Client: A binder for this archaeal Toprim domain-containing protein faces a mixed surface, with exposed leucines lying among charged side chains. How does it cover the greasy parts without stranding a charge away from water?

The target is: MVMKFNPNLKQDLEKFKSYSIIVEGKKDVAVLKNYGFEKVYAIHATGVPIRERVEQIALEIDKKDKVCILTDLDKKGKKLYLLVKPMFQELGFHLDSSLRGILIKSQISHIEGLSNFLDKVENIG

The starting minibinder, 70 residues long, is: MTPVQEADRNRRRAAAMVRAIRARLAKARREGDLTPPQVRTFERMLERHQREHREYTAKWRLLKRSGAGQ

Predicted complex (target, then binder):
């Protein structure tokens, strides 16, 4: 069995492909775009403070989109999530935690774990 | 990085944000793709970066006059 396989995960993910998704770095952006996520933004950008990067992303986000913050679930990623979430809220965006909740429930703690799962599903079918 | 170089970098970064926010607000006026609350939020963000730009410009000019412009 793939680690903590969720038989509904692939179907659940389809709903979020129209969302704007905030991830930690460029590798995470590339992974998600490879699986059909279109609007993915990295919060870390060289030489740009986090607050200003959030503002840059806010200028690019479609007004109708729900926003999902998908940082890693380790201690560092949770700290980043808690820092960034209120910044997007202050800018007037509606955050949706459903995808983050699905990954927590599936025990997928980082984007590489999701990538490994999706690679195995594609090979099977 | 020297204090004058840091002030100049921050001045240029603030100026770039002002330009980007103005462009976004102009687009919103043409396309109506921001809600009124979002427009007000971006306007407050514009005012903050304009203030920061003025502050860093003044700091940069002061540091240059003090002979730190090497």
């Amino acid at each position: 069995m793939v680690m903590k396989f969720n038989p509904n995960l692939k179907q659940d993910l389809e709903k979020f492909k129209s969302y704007s998704i905030i991830v930690e770095g460029k590798k995470d952006v590339a992974v998600l775009k490879n699986y059909g996520f279109e609007k993915v933004y990295a919060i870390h950008a060289t030489g740009v403070p986090i607050r200003e990067r959030v503002e840059q992303i806010a200028l690019e986000i479609d007004k109708k989109d729900k926003v999902c913050i998908l940082t890693d679930l380790d201690k560092k990623g949770k700290k980043l999530y808690l820092l960034v979430k209120p910044m997007f809220q202050e800018l007037g965006f509606h955050l949706d935690s459903s995808l983050r909740g699905i990954l927590i429930k599936s025990q997928i703690s980082h984007i590489e774990g999701l990538s490994n799962f999706l690679d195995k599903v594609e090979n099977i079918g | 990085m020297t204090p004058v170089q840091e002030a100049d970098r921050n001045r240029r970064r603030a100026a770039a944000m002002v330009r980007a926010i103005r462009a976004r607000l102009a687009k919103a006026r043409r396309e109506g793709d921001l809600t009124p609350p979002q427009v007000r939020t971006f306007e407050r963000m514009l005012e903050r970066h304009q203030r920061e730009h003025r502050e860093y410009t003044a700091k940069w000019r002061l540091l240059k006059r003090s002979g730190a412009g090497q």

Consultant: Its variants offer some clues. Structures and binding verdicts alike come from computation, with nothing measured.

At the start, binder M17, I21 and R24 in helix 1 and F42 and M45 in helix 2 gather around target L59, while binder T41 rests on target L91. Among the polar groups, binder R13 forms a salt bridge with target E52, and target E55 receives a salt bridge from binder R48 and a hydrogen bond from binder H49. Between the helices, the binder's loop residues D33 and L34 lie against target K63. Each trial is compared with the parent, meaning the best design up to that point.

Client: What does R48L do in the binder's helix 2?

Consultant: It is predicted to be neutral, so the parent stays. Leucine gives up the salt bridge with target E55 and finds no lasting partner. Elsewhere, binder M45 picks up target L91 and binder D33 leaves target K63. The bridge appears dispensable here.

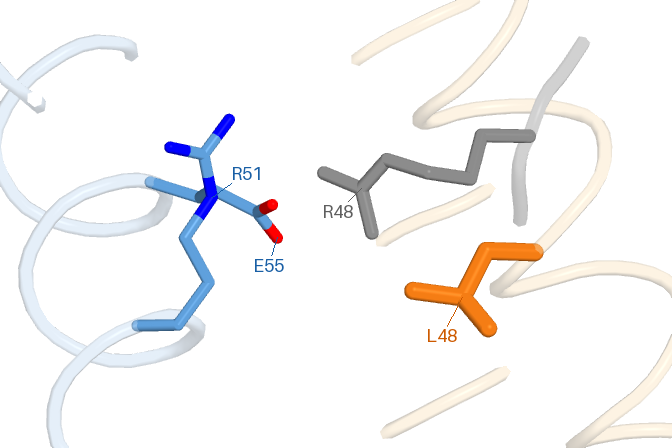
R48L beside target R51 and E55, with the old side chain in gray, the new one in orange and target residues in blue. In every panel, a dashed line is a polar contact in that particular model; the text goes by what most predictions agree on, which may be fewer bonds.

Client: And Q38D, earlier in the same helix?

Consultant: That ranks far worse. Binder Q38 only grazes target K63, L91 and G92, but with aspartate the binder can no longer be placed reliably. A short, charged side chain may be costly to strip of water beside a leucine and backbone carbonyls, though that is only an inference.

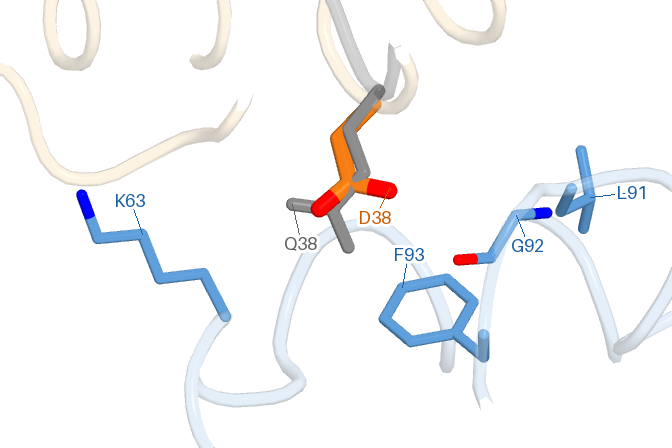
Q38D laid onto the parent's pose, with target K63, L91, G92 and F93.

Client: How does the replacement R48K fare?

Consultant: The ranking hardly moves, and arginine stays. Lysine keeps the positive charge and the salt bridge with target E55, so the two seem interchangeable in this position.

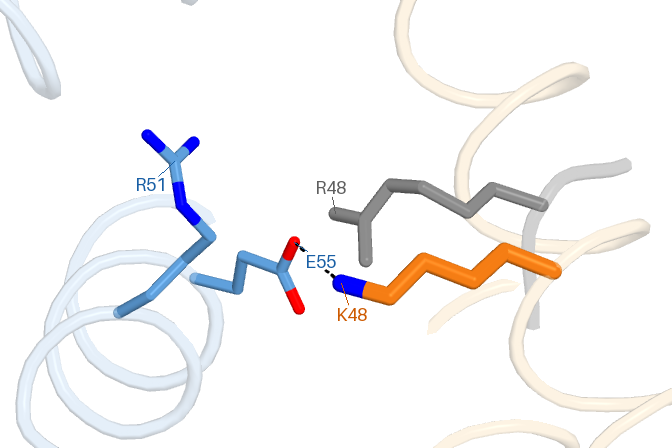
R48K with target R51 and E55.

Client: What about reversing that charge with R48E?

Consultant: This too is predicted to be neutral, and it is not kept. The salt bridge gives way to a negative charge close to target E55, and binder D33 slips off target K63. Since hydrophobic, positive and negative side chains all rank alike, the position probably contributes little, perhaps because water screens its charge.

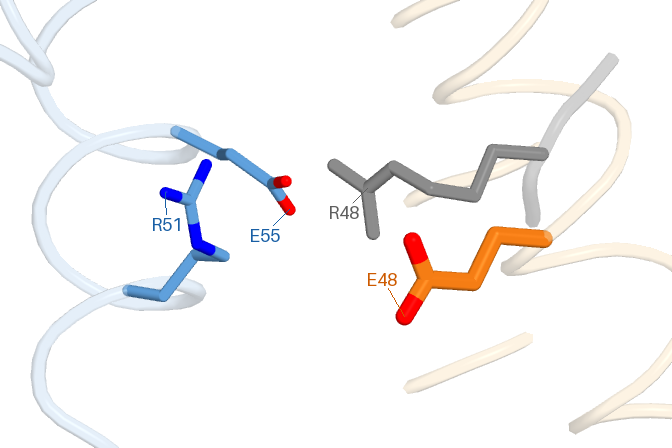
R48E with target R51 and E55.

Client: The next trial combines T41F and H49K, both in helix 2.

Consultant: Together they are predicted to be deleterious. In the parent, binder T41 touches target L91 and binder H49 hydrogen-bonds to target E55, whereas the variant has no trustworthy bound arrangement. Phenylalanine may be too bulky, or lysine may miss the geometry that histidine provides. The trial cannot separate the two.

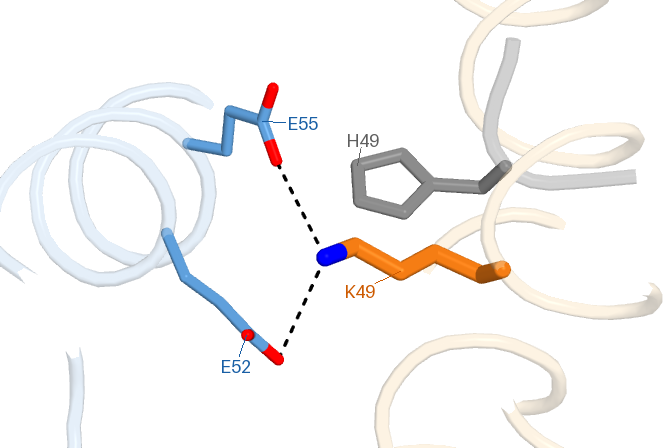
H49K with target E52 and E55.

Client: What happens with A14K in helix 1 and Q38A in helix 2?

Consultant: The pair ranks better and becomes the parent. Binder A14 has no persistent contact, but lysine reaches target E52 and forms a salt bridge. Binder A38 just brushes target L91, without glutamine's light contacts to target K63 and G92, and binder D33 eases away from K63. A second positive partner for E52 and a small nonpolar group near L91 both make chemical sense, but this trial credits neither alone.

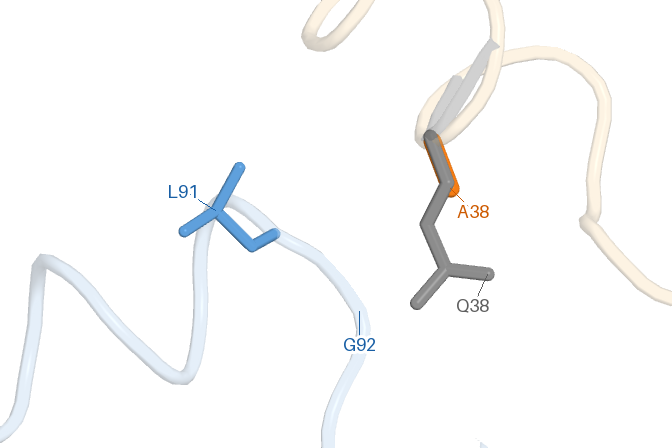
Q38A with target L91 and G92, the old binder laid onto the new pose.

Client: From that parent, what about I21K in helix 1 with R44A in helix 2?

Consultant: The prediction is strongly deleterious. Binder I21 sits against target L59 in the parent, and binder R44 only skims target E90. With both replaced, no dependable complex emerges. I suspect the charge introduced into the hydrophobic cluster around L59, although losing the arginine could also matter.

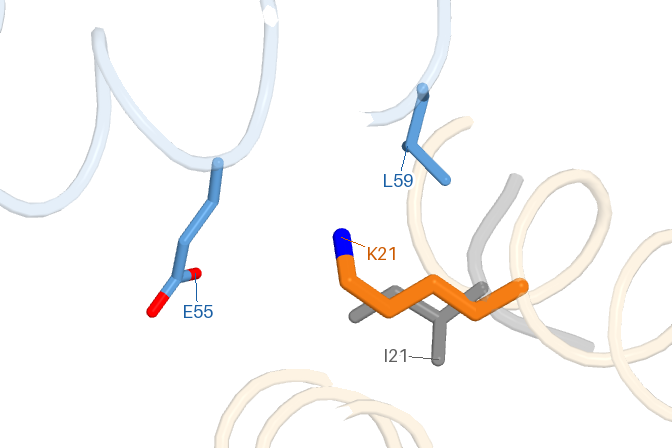
I21K with target E55 and L59.

Client: And R9K, early in helix 1?

Consultant: It ranks level with the parent, which is retained. Binder R9 donates a hydrogen bond to the backbone of target T46, while lysine holds on to nothing. Binder M17 also loses touch with target E52. Neither contact seems to carry much weight.

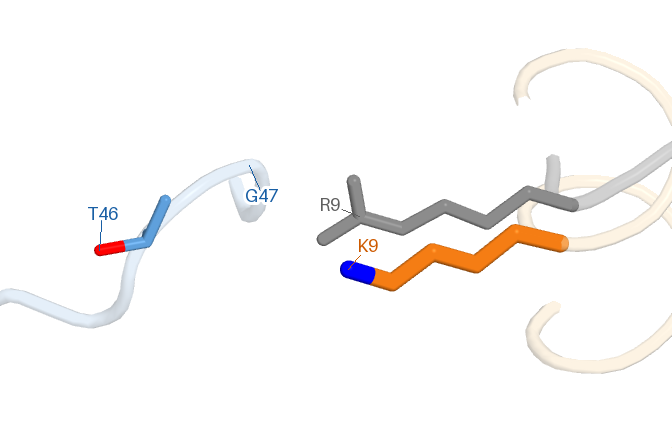
R9K with target T46 and G47.

Client: What does T41H do in helix 2?

Consultant: It is predicted to be neutral, so threonine remains. In this parent, binder T41 lies against target E90 and L91 and hydrogen-bonds to the E90 backbone. Histidine loses the bond but keeps both packing contacts, which may be enough. It also shows that a ring can fit here, so we should be wary of blaming the T41F and H49K result on bulk alone.

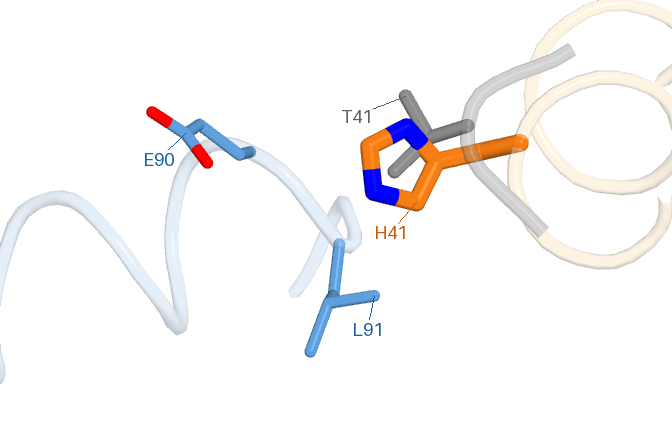
T41H with target E90 and L91.

Client: How about M17V in helix 1?

Consultant: That variant ranks worse. Binder M17 stretches across target E52, E55, Q56 and L59, while valine keeps none of those contacts. Binder R13 also stops packing against E52. Both side chains are hydrophobic, so the likely issue is reach: long, flexible methionine can cover the leucine and the carbon stems of its polar neighbours. Valine is short, and its branching also suits helices less well.

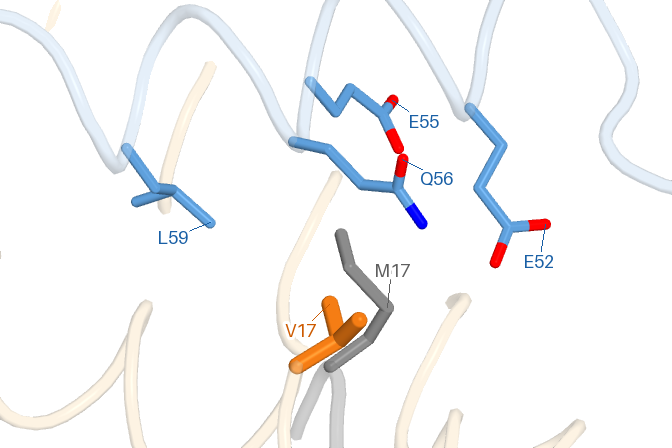
M17V with target E52, E55, Q56 and L59.

Client: What comes of T35P, in the binder's loop?

Consultant: It is predicted to be beneficial and is carried forward. Neither threonine nor proline engages the target steadily, and the variant loses the contacts of binder M17 with target E52 and binder F42 with target L59. The contacts therefore don't explain the gain. Proline restricts the backbone and might steady the turn into helix 2, but that is conjecture.

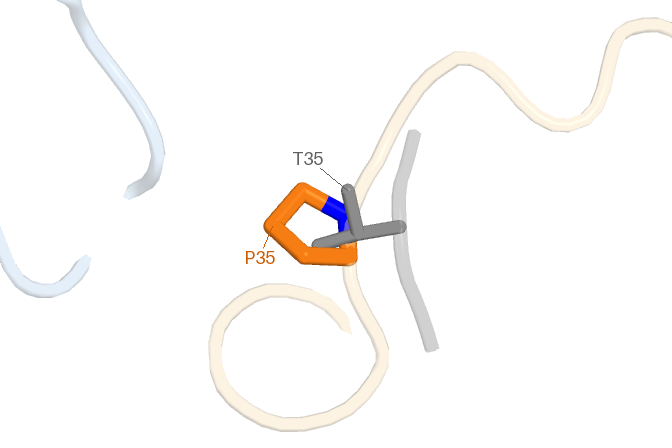
T35P, with no target residue close enough to be drawn.

Client: And K14T, back in helix 1?

Consultant: This one is predicted to be deleterious, so lysine stays. The salt bridge with target E52 disappears, and the short, uncharged threonine offers no contact in exchange. Because position 14 changes alone here, the result suggests that lysine contributes to the earlier gain from A14K and Q38A.

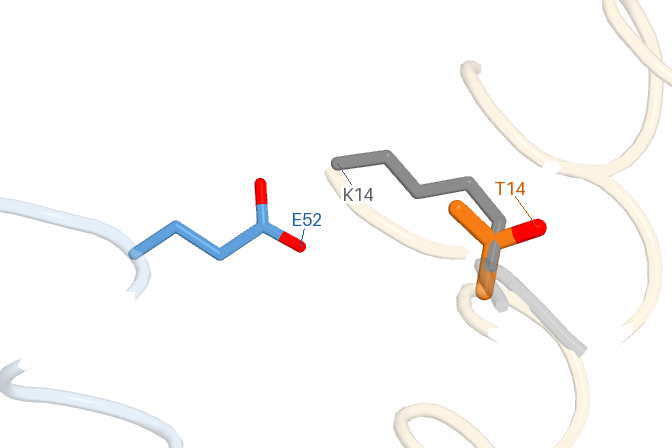
K14T with target E52.

Client: What about D33W in the loop?

Consultant: It ranks worse than the parent. Tryptophan settles against target K63, which aspartate scarcely reaches, and binder R24 gains hydrogen bonds to the backbone of target A58 and I61. However, binder T41 loses both its hydrogen bond to target E90 and its packing against target L91. The large ring may shift the binder, making new contacts at the expense of more useful ones.

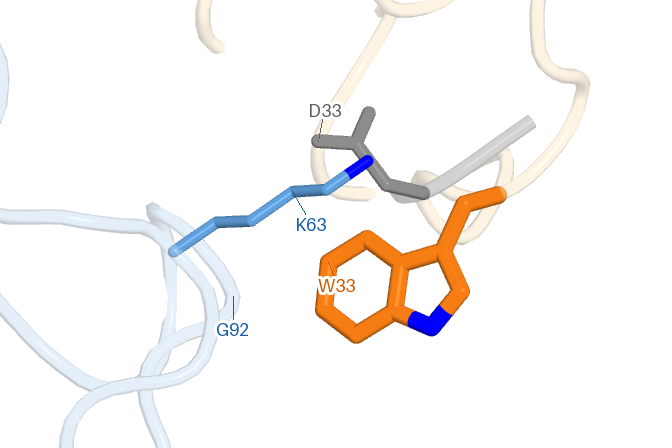
D33W with target K63 and G92.

Client: Another trial pairs F42I with R48Y in helix 2.

Consultant: The combination is predicted to be deleterious. Binder F42 presses against target L91, which isoleucine only grazes, and tyrosine drops the salt bridge with target E55 without finding a steady partner. Binder M45 moves from target L59 to L91, while binder T41 again loses its E90 hydrogen bond and L91 packing. The tolerance of position 48 points toward F42I as the cause, but neither replacement is tested alone.

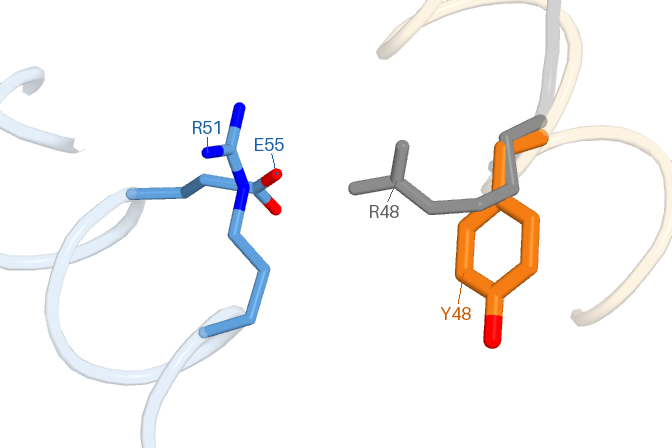
R48Y with target R51 and E55.

Client: What does M45A do, in the same helix?

Consultant: It ranks far better and becomes the parent. Binder M45 lies against target E55 and L59, whereas alanine makes only glancing contact with E55. Meanwhile, binder M17 regains target E52 and binder F42 regains target L59. A plausible reading is that methionine crowds the middle of the interface, and that a small, helix-friendly alanine lets its neighbours seat better. A residue can touch the target and still be in the way.

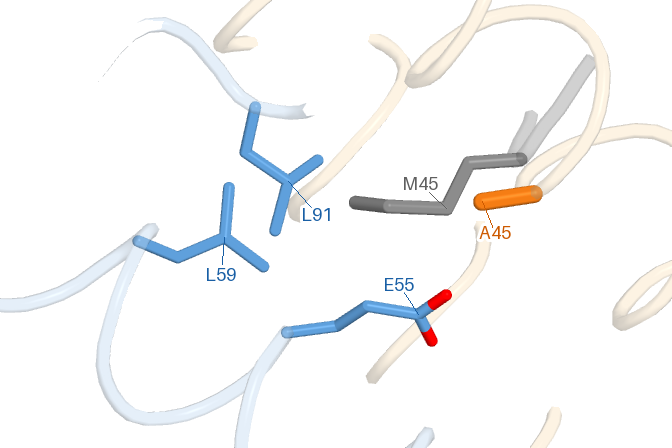
M45A with target E55, L59 and L91.

Client: And R9V in helix 1?

Consultant: The prediction is neutral, leaving the parent in place. In this parent, binder R9 has no lasting contact with the target, and valine has none either. That agrees with R9K in suggesting a peripheral position.

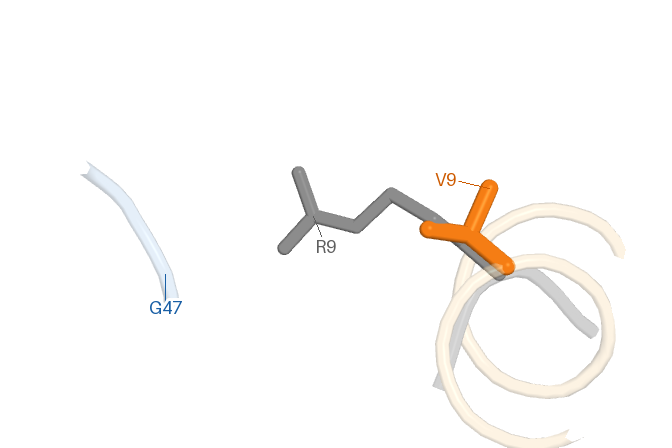
R9V with target G47.

Client: Which design ranks best overall?

Consultant: The one carrying A14K, T35P, Q38A and M45A. It ranks far better than the start, and its interface is predicted with confidence.

Its sequence is: MTPVQEADRNRRRKAAMVRAIRARLAKARREGDLPPPAVRTFERALERHQREHREYTAKWRLLKRSGAGQ

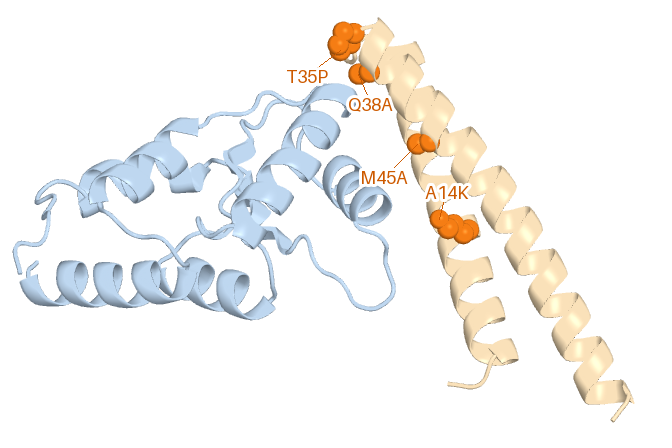
The whole final complex, with the target in pale blue, the binder in pale orange and the side chains that differ from the start as orange spheres.

Client: So what does this target want from a binder?

Consultant: The predictions favor well-fitted hydrophobic cover for target L59 and L91. On the binder, that means a long, flexible side chain at 17, probably an aromatic one at 42, and a small one at 45. Alanine suits binder position 38, and position 41 accepts threonine or histidine, both of which stay against target E90 and L91.

Around that core, they favor positive charge facing target E52, supplied by binder R13 and K14, with direct evidence only for K14. Binder H49 hydrogen-bonds to target E55, and binder R24 and L34 rest on target L59 and K63 respectively, though no trial isolates their roles. Proline is favored at binder position 35, while positions 9 and 48 tolerate varied chemistry.

The predictions argue against giving the binder aspartate at 38, valine at 17, threonine at 14 or tryptophan at 33, and against restoring the bulk at 45. Lysine at 21 and isoleucine at 42 are also suspect, as is T41F combined with H49K, although that evidence comes only from paired replacements.